# Swapping side chains on a minibinder for molybdopterin synthase

The target is the molybdopterin synthase catalytic subunit from Alcaligenaceae.

Target sequence: MVIVQETDFDAAALTAQLRERSAGKAGALVSFTGYVRDYAQDQATHTLFLEHYPGMCEREIQTICDTAQSRWNTLEPIVVHRYGALHHKEQIVFVAVASAHRGDSFKACEYIIDALKTRAPFWKREILSGGKQFWVQQRDADTQKTDLWDNPPSGTPS

Starting binder: SEEEENRRQMKQMAKDMERALRKLAKKASGKDARRIERLAERARELRESDLSYEEIHAGLKAIMAEADRVARRSGLSAAFLMMAFGSSIDYD

Folding the sequences together gives this model.
């Protein structure tokens, strides 16, 4: 289940949903919740703003989930990713994976998180106190940039 | 200033998008290659413009939406255009 939404989500309810449909099939459930971090005193009112690309975003996340599910024999993962204005301490993303064994559940969950961090198509900007806004872009993927431009990683559609 | 910094960031994004679109065009053929090349030219025009950062950003979003449609129709992946769009989201 892949959902990209502006509104908040209930991580406990999502965990319970996966637990219910995995009952009797899974021996382990692993989940991750990502939050907007509070950086030092000078960033206390920092707001993260994520702009997404509808359709493309969901397709990329679904591909990541399908790869993880196939590779580690998990049940269908749950991923909920937010966009829009995210204030400090708010939830950004939820990932949950269930499988027969904990090793596969941990690996699949970590793979999804790592892939989301680098492949989810969001434009990121920061909104500081007083409403000033700064666009943030990934500048330091130089050793991987040529490879990704020409040869997408395994599990990414070509 | 905020305007100057954001215009610099948007112009860098436009440069990266132009480069990525030209690579995508080389993988396409015929009408689709020409359409993607025109999108790359539009990205360059935004980079060279006197537009505000908001206007450049809106233009890049429109270019990206069209590039996705052309790539999907042509059986190509637009996934590597992600490198033009931005930052990894740091959740750890």
């Amino acid at each position: 289940m892949v959902i990209v939404q502006e509104t908040d989500f209930d991580a406990a309810a999502l965990t319970a949903q996966l637990r219910e449909r995995s009952a009797g099939k899974a021996g382990a459930l692993v989940s991750f919740t990502g939050y907007v971090r509070d950086y030092a005193q000078d960033q206390a009112t920092h707001t993260l703003f994520l702009e997404h690309y509808p359709g493309m975003c969901e397709r990329e996340i679904q591909t990541i989930c399908d790869t993880a599910q196939s590779r580690w024999n998990t049940l269908e993962p749950i991923v909920v990713h937010r966009y829009g204005a995210l204030h400090h301490k708010e939830q950004i993303v939820f990932v949950a994976v269930a499988s027969a064994h904990r090793g596969d559940s941990f690996k699949a969950c970590e793979y999804i998180i790592d892939a989301l961090k680098t492949r989810a198509p969001f434009w990121k900007r920061e909104i500081l106190s007083g409403g000033k806004q700064f666009w943030v872009q990934q500048r330091d993927a130089d050793t991987q940039k040529t490879d990704l431009w020409d040869n997408p990683p395994s599990g990414t559609p070509s | 200033s905020e305007e100057e910094e954001n215009r610099r960031q948007m112009k860098q994004m436009a440069k990266d998008m132009e480069r990525a679109l030209r690579k995508l065009a080389k993988k396409a053929s015929g009408k689709d290659a020409r359409r993607i090349e025109r999108l790359a030219e539009r990205a360059r025009e935004l980079r060279e413009s006197d537009l505000s950062y908001e206007e450049i950003h809106a233009g890049l979003k429109a270019i990206m939406a069209e590039a996705d449609r052309v790539a999907r129709r042509s059986g190509l992946s637009a996934a590597f255009l992600m490198m033009a769009f931005g930052s990894s989201i740091d959740y750890d």

All structures here are computer models, and every effect on binding is predicted from them, not measured.

## Variant 1

Do N6I, A79H and G86H make the binder bind the target better?

No, it is predicted to bind worse. In the binder's first helix, N6 hydrogen-bonds to the backbone of target Q133 and W135, which an isoleucine side chain cannot do. The histidines add bulk where binder A79 and G86 only graze target E60 and Q138. The variant cannot be placed reliably on the target, so the cause is uncertain. The starting binder remains the template, the design on which swaps are made.

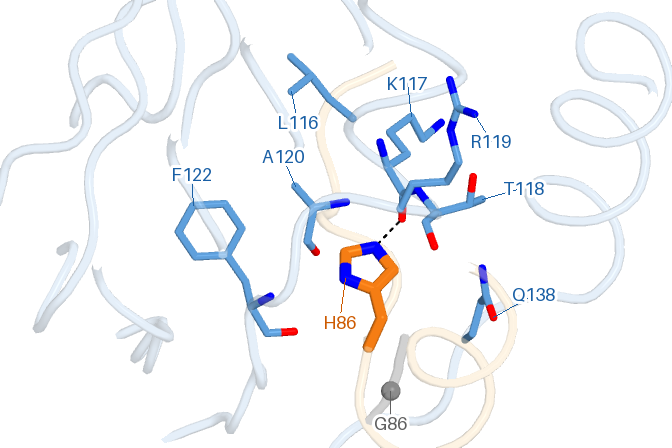
G86H near target K117, T118 and Q138, with the old side chain gray, the new one orange and target residues blue. Dashes in these pictures mark polar contacts in a single prediction; a bond that most other predictions lack is treated as absent in the text.

## Variant 2

In what direction, if any, does F85A move binding?

Upward, by prediction. Position 85, in the binder's fourth helix, touches target W123 as either residue. With the ring gone, binder M64 also reaches W123, and binder A79 settles against target M56 and E60. The smaller side chain probably lets its neighbors sit closer, outweighing the loss of binder N6's hydrogen bond to target W135 and binder K61's salt bridge to target E51. F85A enters the template.

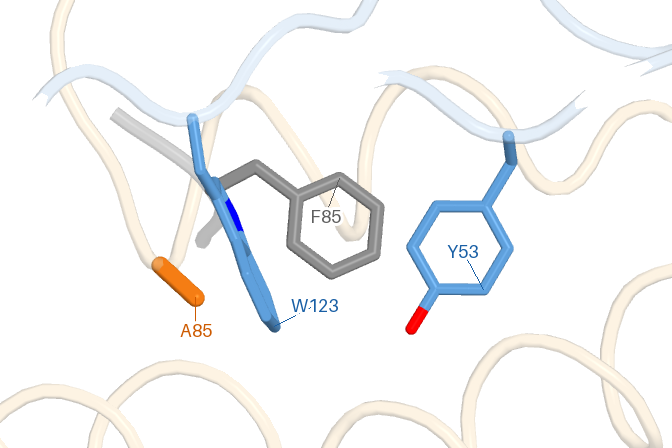
F85A beside target Y53 and W123.

## Variant 3

Can the variant with K23R, M83V and I89M out-bind the template?

Yes, in the model it can. In the binder's tail, M89 keeps isoleucine's contacts with target L50 and F122 and adds packing and a backbone hydrogen bond with K117. A flexible, unbranched side chain may help the tail lie there. Binder V83 still touches target R119 but gives up T118, while position 23 makes no lasting contact either way. No swap can be credited alone, and all three carry forward.

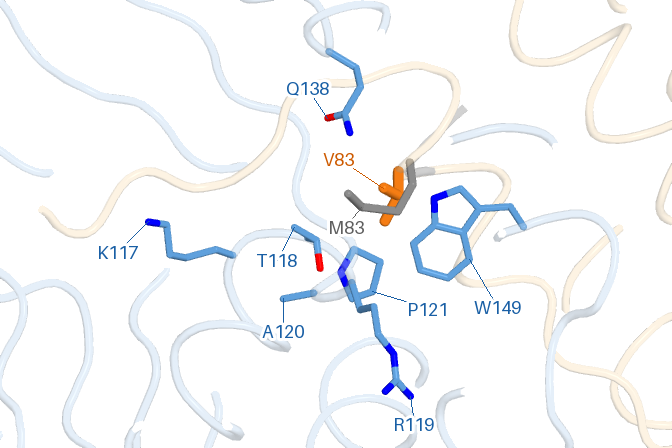
M83V near target T118, R119 and P121.

## Variant 4

In which direction do H57R, R72K and S77H push binding?

Steeply downward, as computed. H57, in the binder's third helix, hydrogen-bonds to target E51 and rests against W123 and W135, a site that may suit a compact ring better than a long arginine. R72K keeps a positive charge beside target R59, and S77H enlarges a loop residue near target E60. Without a trustworthy model of the complex, the blame stays unassigned. The template is unchanged.

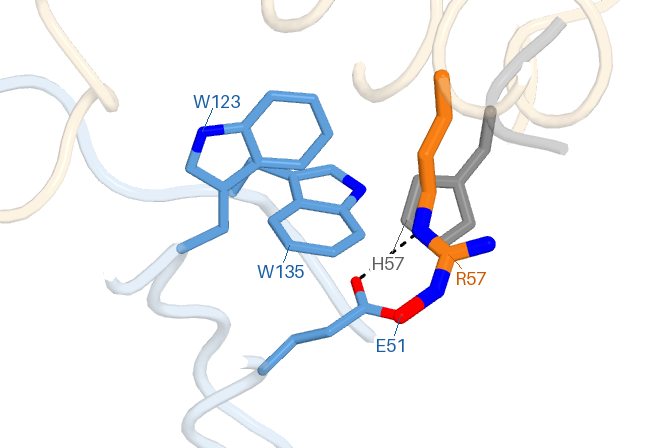
H57R among target E51, W123 and W135.

## Variant 5

Is the variant with Q9V, A85H and Y91T a stronger binder?

No, it is expected to bind about as well. In the binder's tail, Y91 lies against target F32, V93 and L116 and hydrogen-bonds to H81; threonine keeps F32 and bonds to target K117 instead. Binder V9 loses glutamine's hydrogen bonds, while H85 spreads across target F122, W123 and K124. The binder shifts, and new first-helix contacts with target F134 and W135 may help offset the losses. These swaps are left behind.

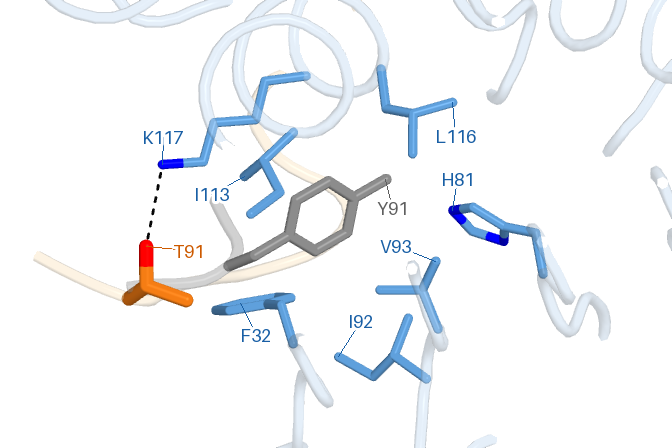
Y91T among target F32, H81, V93 and K117.

## Variant 6

Do M82R, A85F and S87P leave binding increased, decreased or unchanged?

Greatly decreased, by prediction. Binder M82 nestles against target H52, P121, F122 and W123, whereas arginine finds no stable partner, plausibly because charge suits this largely nonpolar patch poorly. Binder P87 lacks the hydroxyl that bonded to the backbone of target V136. The restored F85 packs widely, including on target Y53 and M56, but the binder moves and its A65, D68 and A79 lose contacts there. The template stands.

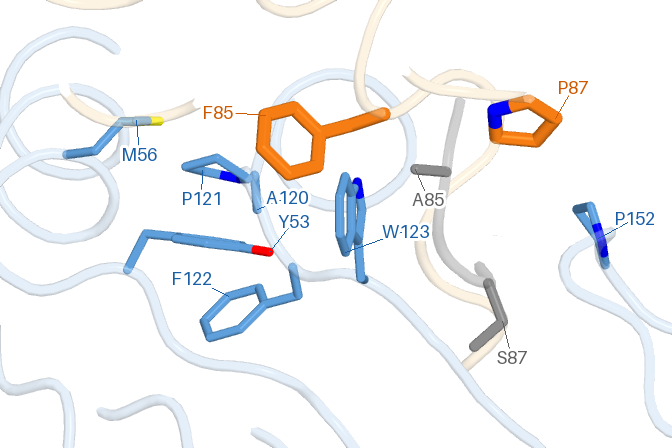
S87P and A85F with target Y53, M56, P121 and W123, the old binder overlaid on the new pose.

## Variant 7

Do Q9W, S87P and M89P improve binding?

No, modelled binding gets worse. Binder W9 lies against target W135 and Q137 without glutamine's hydrogen bonds. In the tail, P87 loses the bond to target V136, and P89, having no backbone NH, loses the one to target K117. Binder S88 and D90 pick up polar contacts with target K117 and K124, apparently too little to compensate. None of the swaps is kept.

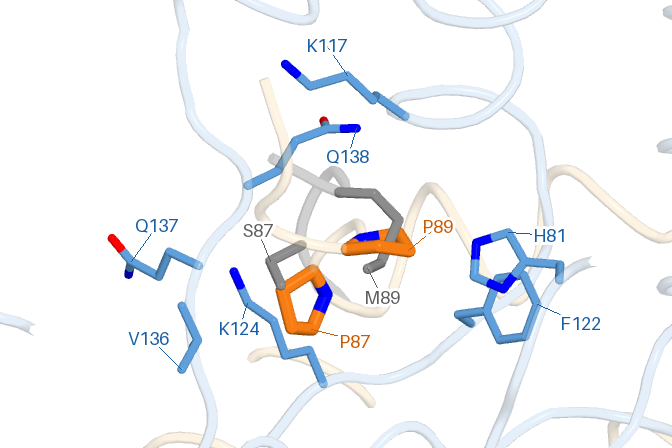
M89P and S87P near target K117, F122, K124 and V136.

## Variant 8

Which way, if at all, do M17T, M89E and D90W move binding?

Far downward, in the prediction. Shortening binder M17 removes a first-helix contact with target W123. In the tail, E89 leaves target L50 and F122 for R37 and R139, while W90 takes up a place against target L50 and I92. The binder shifts and loses hydrogen bonds to target W123 and V136. Putting a charge at a nonpolar site may drive the rearrangement, though that swap is not tested alone. The template stays.

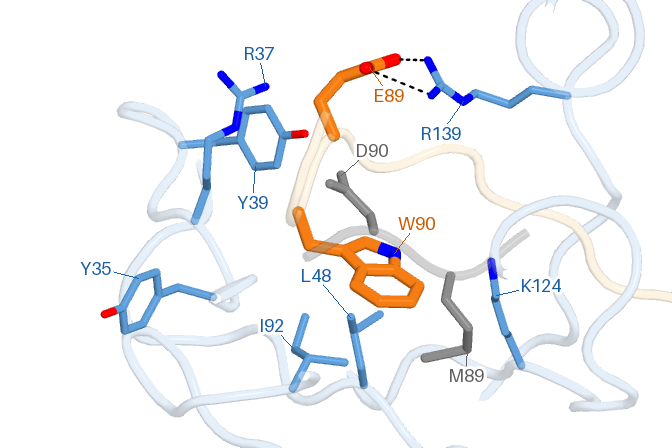
M89E and D90W with target R37, L48, I92 and R139, the old binder overlaid on the new pose.

## Variant 9

Can L81V, A84Q and S88P together beat the template?

Yes, they are predicted to. Binder P88 retains serine's backbone hydrogen bond to target K124 and adds packing against T118, Q138, R139 and D142. Proline may also stiffen the tail in a useful shape. In the fourth helix, V81 has no regular partner and Q84 only brushes target Q138. The contacts point toward the proline without proving its role, and all three swaps join the template.

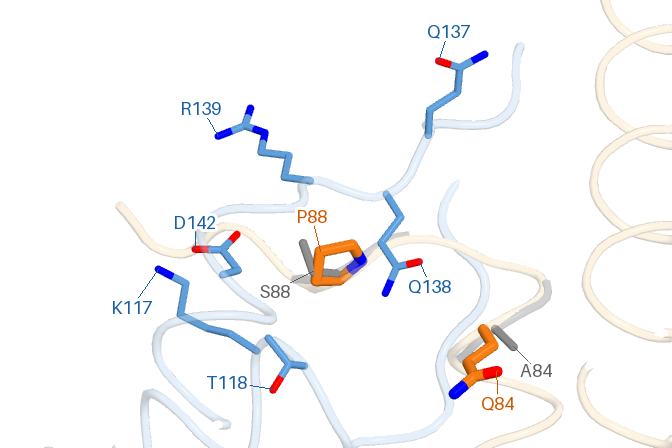
S88P and A84Q near target T118, Q138, R139 and D142.

## Variant 10

In which direction does E5Q push binding?

Nowhere; computed binding stays about where it is. This first-helix residue leans on target F134 as either glutamate or glutamine. The two are nearly the same shape, which suggests that the contact has little need of the charge. The template keeps E5.

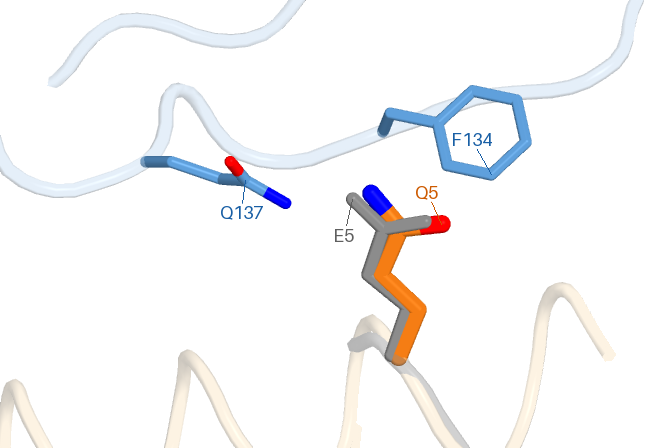
E5Q beside target F134 and Q137, the old binder overlaid on the new pose.

## Variant 11

Do E2S, A79R and A85R give a stronger binder?

No, a far weaker one by prediction. Binder A79 fits against target M56, E60 and P121, and binder A85 sits near target W123. Arginines probably crowd this face of the fourth helix, even with an acidic partner nearby. E2S also shortens a residue that reaches target K132 and Q133. No dependable bound arrangement emerges to confirm either explanation, and the swaps are dropped.

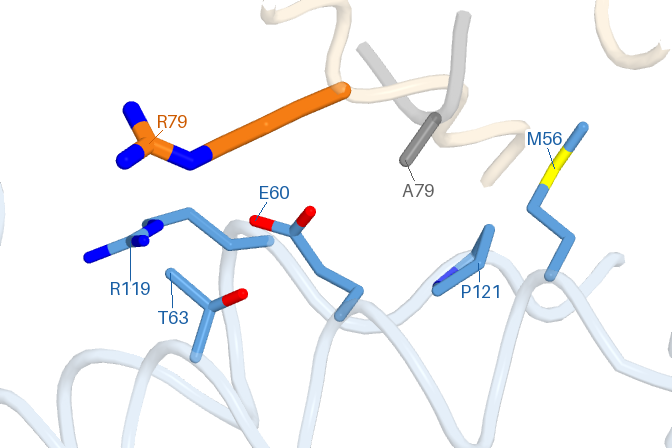
A79R near target M56, E60 and P121, the variant overlaid on the earlier design's pose.

## Variant 12

Is binding increased, decreased or unchanged by K61R, P88S and M89I?

Essentially unchanged in the model. Binder R61 trades lysine's packing on target W123 for a salt bridge to E51 and a hydrogen bond to the H52 backbone. The tail reversions, S88 and I89, lose backbone bonds to target K124 and K117. Gains in the third helix may cancel losses in the tail. The template carries on as before.

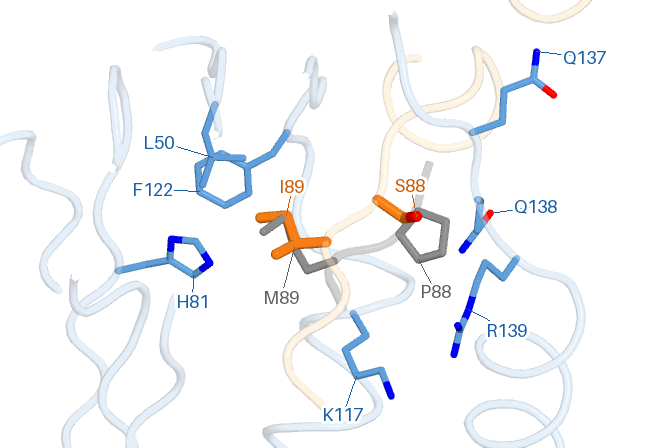
M89I and P88S near target L50, K117, F122 and Q138.

## Variant 13

Does the binder hold on better with Y53E, R72L and P88S?

No, predicted binding stays about the same. Binder E53 hydrogen-bonds to target W135, where tyrosine had packed. Binder L72 still touches target R59 but removes the like charge beside it, and S88 exchanges some of proline's packing for a hydrogen bond to target D142. Any benefit may be balanced by lost first-helix contacts with target F134 and W135. Nothing is carried forward.

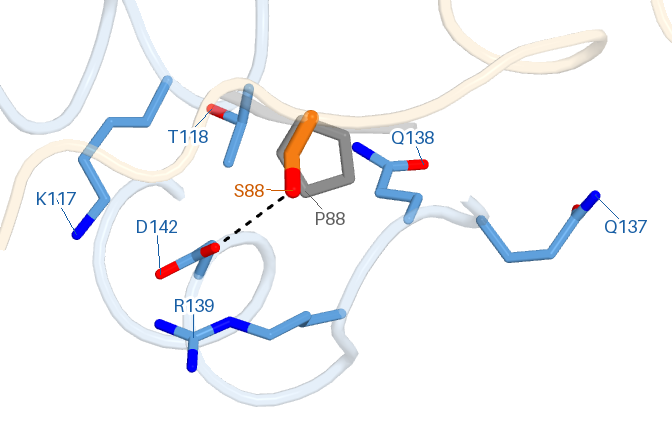
P88S beside target T118, Q138 and D142.

## Variant 14

Where, if anywhere, do E5Q, M13Q and V83M move binding?

Sharply downward, as modelled. Binder M13 presses against target W123 and W135, while the polar glutamine hardly reaches W123 and leaves W135. Binder M83 adds a contact with target T118, but M64, A79 and M82 in the binder each lose some packing. Since E5Q alone changes little, suspicion falls on the other two swaps, which cannot be separated here. The template is retained.

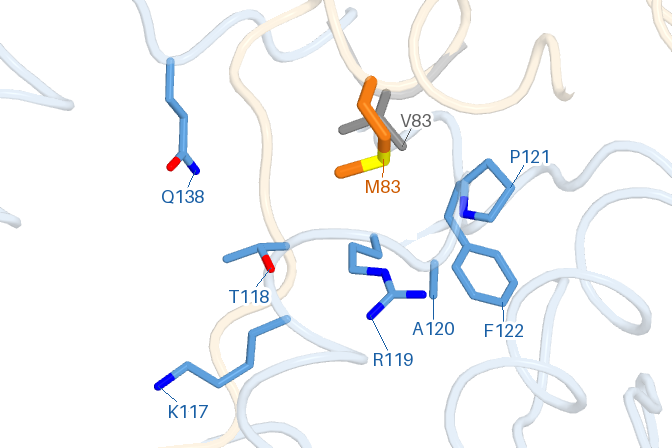
V83M near target T118, R119 and P121.

## Variant 15

Can the variant with Q9L, A78P and P88S out-bind the template?

No, it is predicted to fall short. Binder L9 extends along target W135, V136 and Q137, P78 meets target M56, and S88 gives up some packing but bonds to target D142. These contacts do not readily explain the decline. P88S also appears in variants that tie, so it may not be the cause. The template stays as it is.

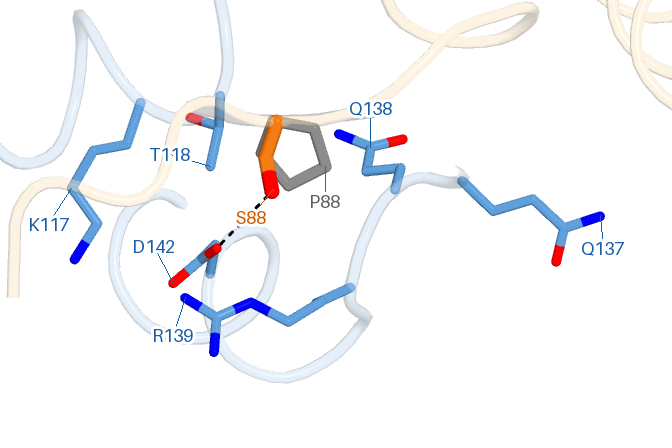
P88S with target Q138, R139 and D142.

## Variant 16

Which way do K61Y, M64L and S87Q push binding?

Upward, the computation says. In the third helix, Y61 keeps lysine's contact with target W123, adds packing on E51 and Y53, and hydrogen-bonds to E51. A ring tipped with a hydroxyl seems well matched to that aromatic and acidic patch. Binder L64 preserves contact with target M56 and W123, while Q87 touches target V136 without serine's hydrogen bond. The credit belongs to the set, which becomes part of the template.

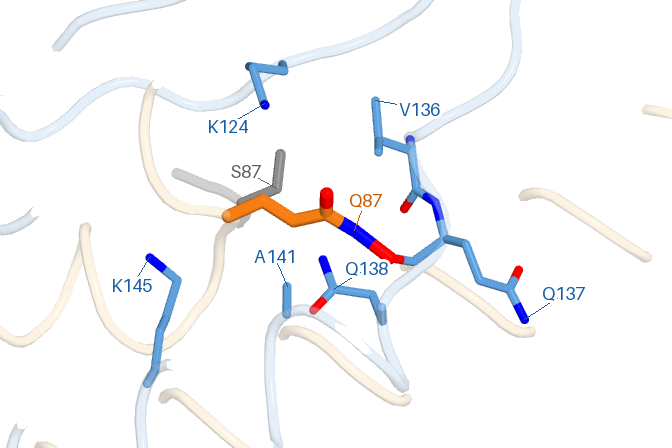
S87Q near target V136, Q137 and Q138.

## Variant 17

Is the variant with L64F, Y91R and D92E a stronger binder?

No, it is expected to be much weaker. Binder R91 abandons tyrosine's mostly nonpolar pocket around target F32, I92 and V93, probably a poor home for a charge. Binder E92 loses aspartate's links to target R37 and K117. In the third helix, F64 meets target Y53 in place of W123, and the whole binder shifts. The swaps are discarded.

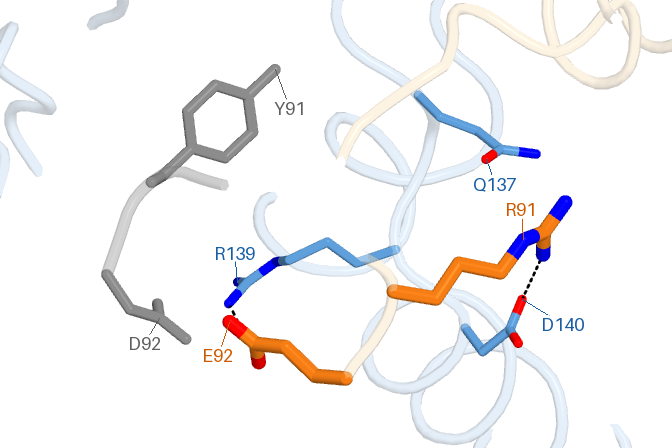
Y91R and D92E with target Q137, R139 and D140, the old binder overlaid on the new pose.

## Variant 18

Do H57Y, Q87P and M89T increase binding, decrease it or leave it unchanged?

They decrease it, by prediction. Binder Y57 reproduces histidine's contacts with target E51, W123 and W135, so the tail is the likelier cause. There, T89 leaves target L50, F122 and K117 for R37, H46 and E126, and P87 also reaches target E126. As the binder moves, its P88 and Y91 lose hydrogen bonds to target K124 and H81. The template holds.

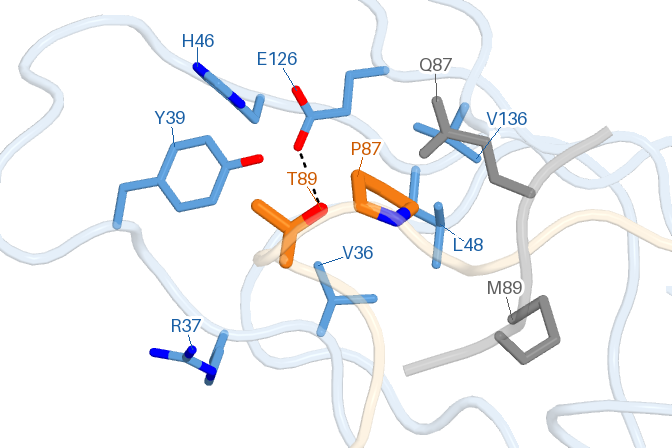
M89T and Q87P with target R37, H46, E126 and V136, the old binder overlaid on the new pose.

## The resulting design

Variant 16 is the best overall, with far better predicted binding than the start. It carries K23R, K61Y, M64L, L81V, M83V, A84Q, F85A, S87Q, S88P and I89M.

Final sequence: SEEEENRRQMKQMAKDMERALRRLAKKASGKDARRIERLAERARELRESDLSYEEIHAGLYAILAEADRVARRSGLSAAFVMVQAGQPMDYD

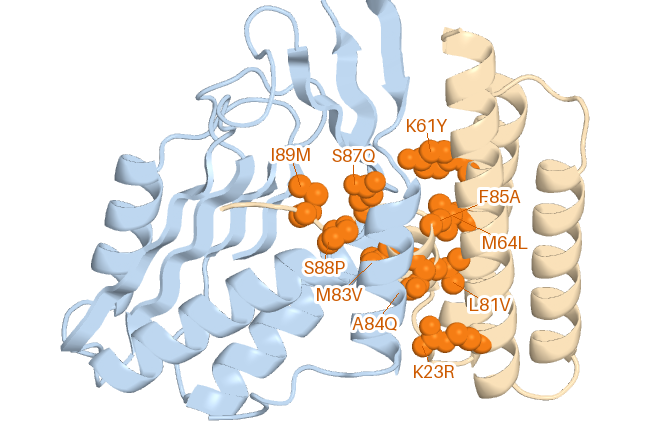
The final complex, with the target pale blue, the binder pale orange and side chains that differ from the start as orange spheres.

## What does this target want from a binder?

The predictions favor largely nonpolar cover for target W123 and W135, supplied by binder M10, M13, M17, L60 and L64. Beside these, binder H57 and Y61 offer rings that also hydrogen-bond to target E51. On the fourth helix, the favored designs pair M82 with compact residues at 79, 83 and 85, and alanine at 85 is the only gain traced to a single swap.

In the binder's tail, the models favor a hydrophobic residue at 89 against target L50 and F122, with backbone hydrogen bonds to target K117 and K124. Binder P88 and Y91 fit well, although serine at 88 and threonine at 91 each appear in variants that tie.

The predictions argue against arginine at binder positions 57, 79, 82, 85 or 91, polar replacements for M13, M17 or M89, and proline at 87 or 89. Each of these comes bundled with other swaps, so each is a caution and not a firm rule.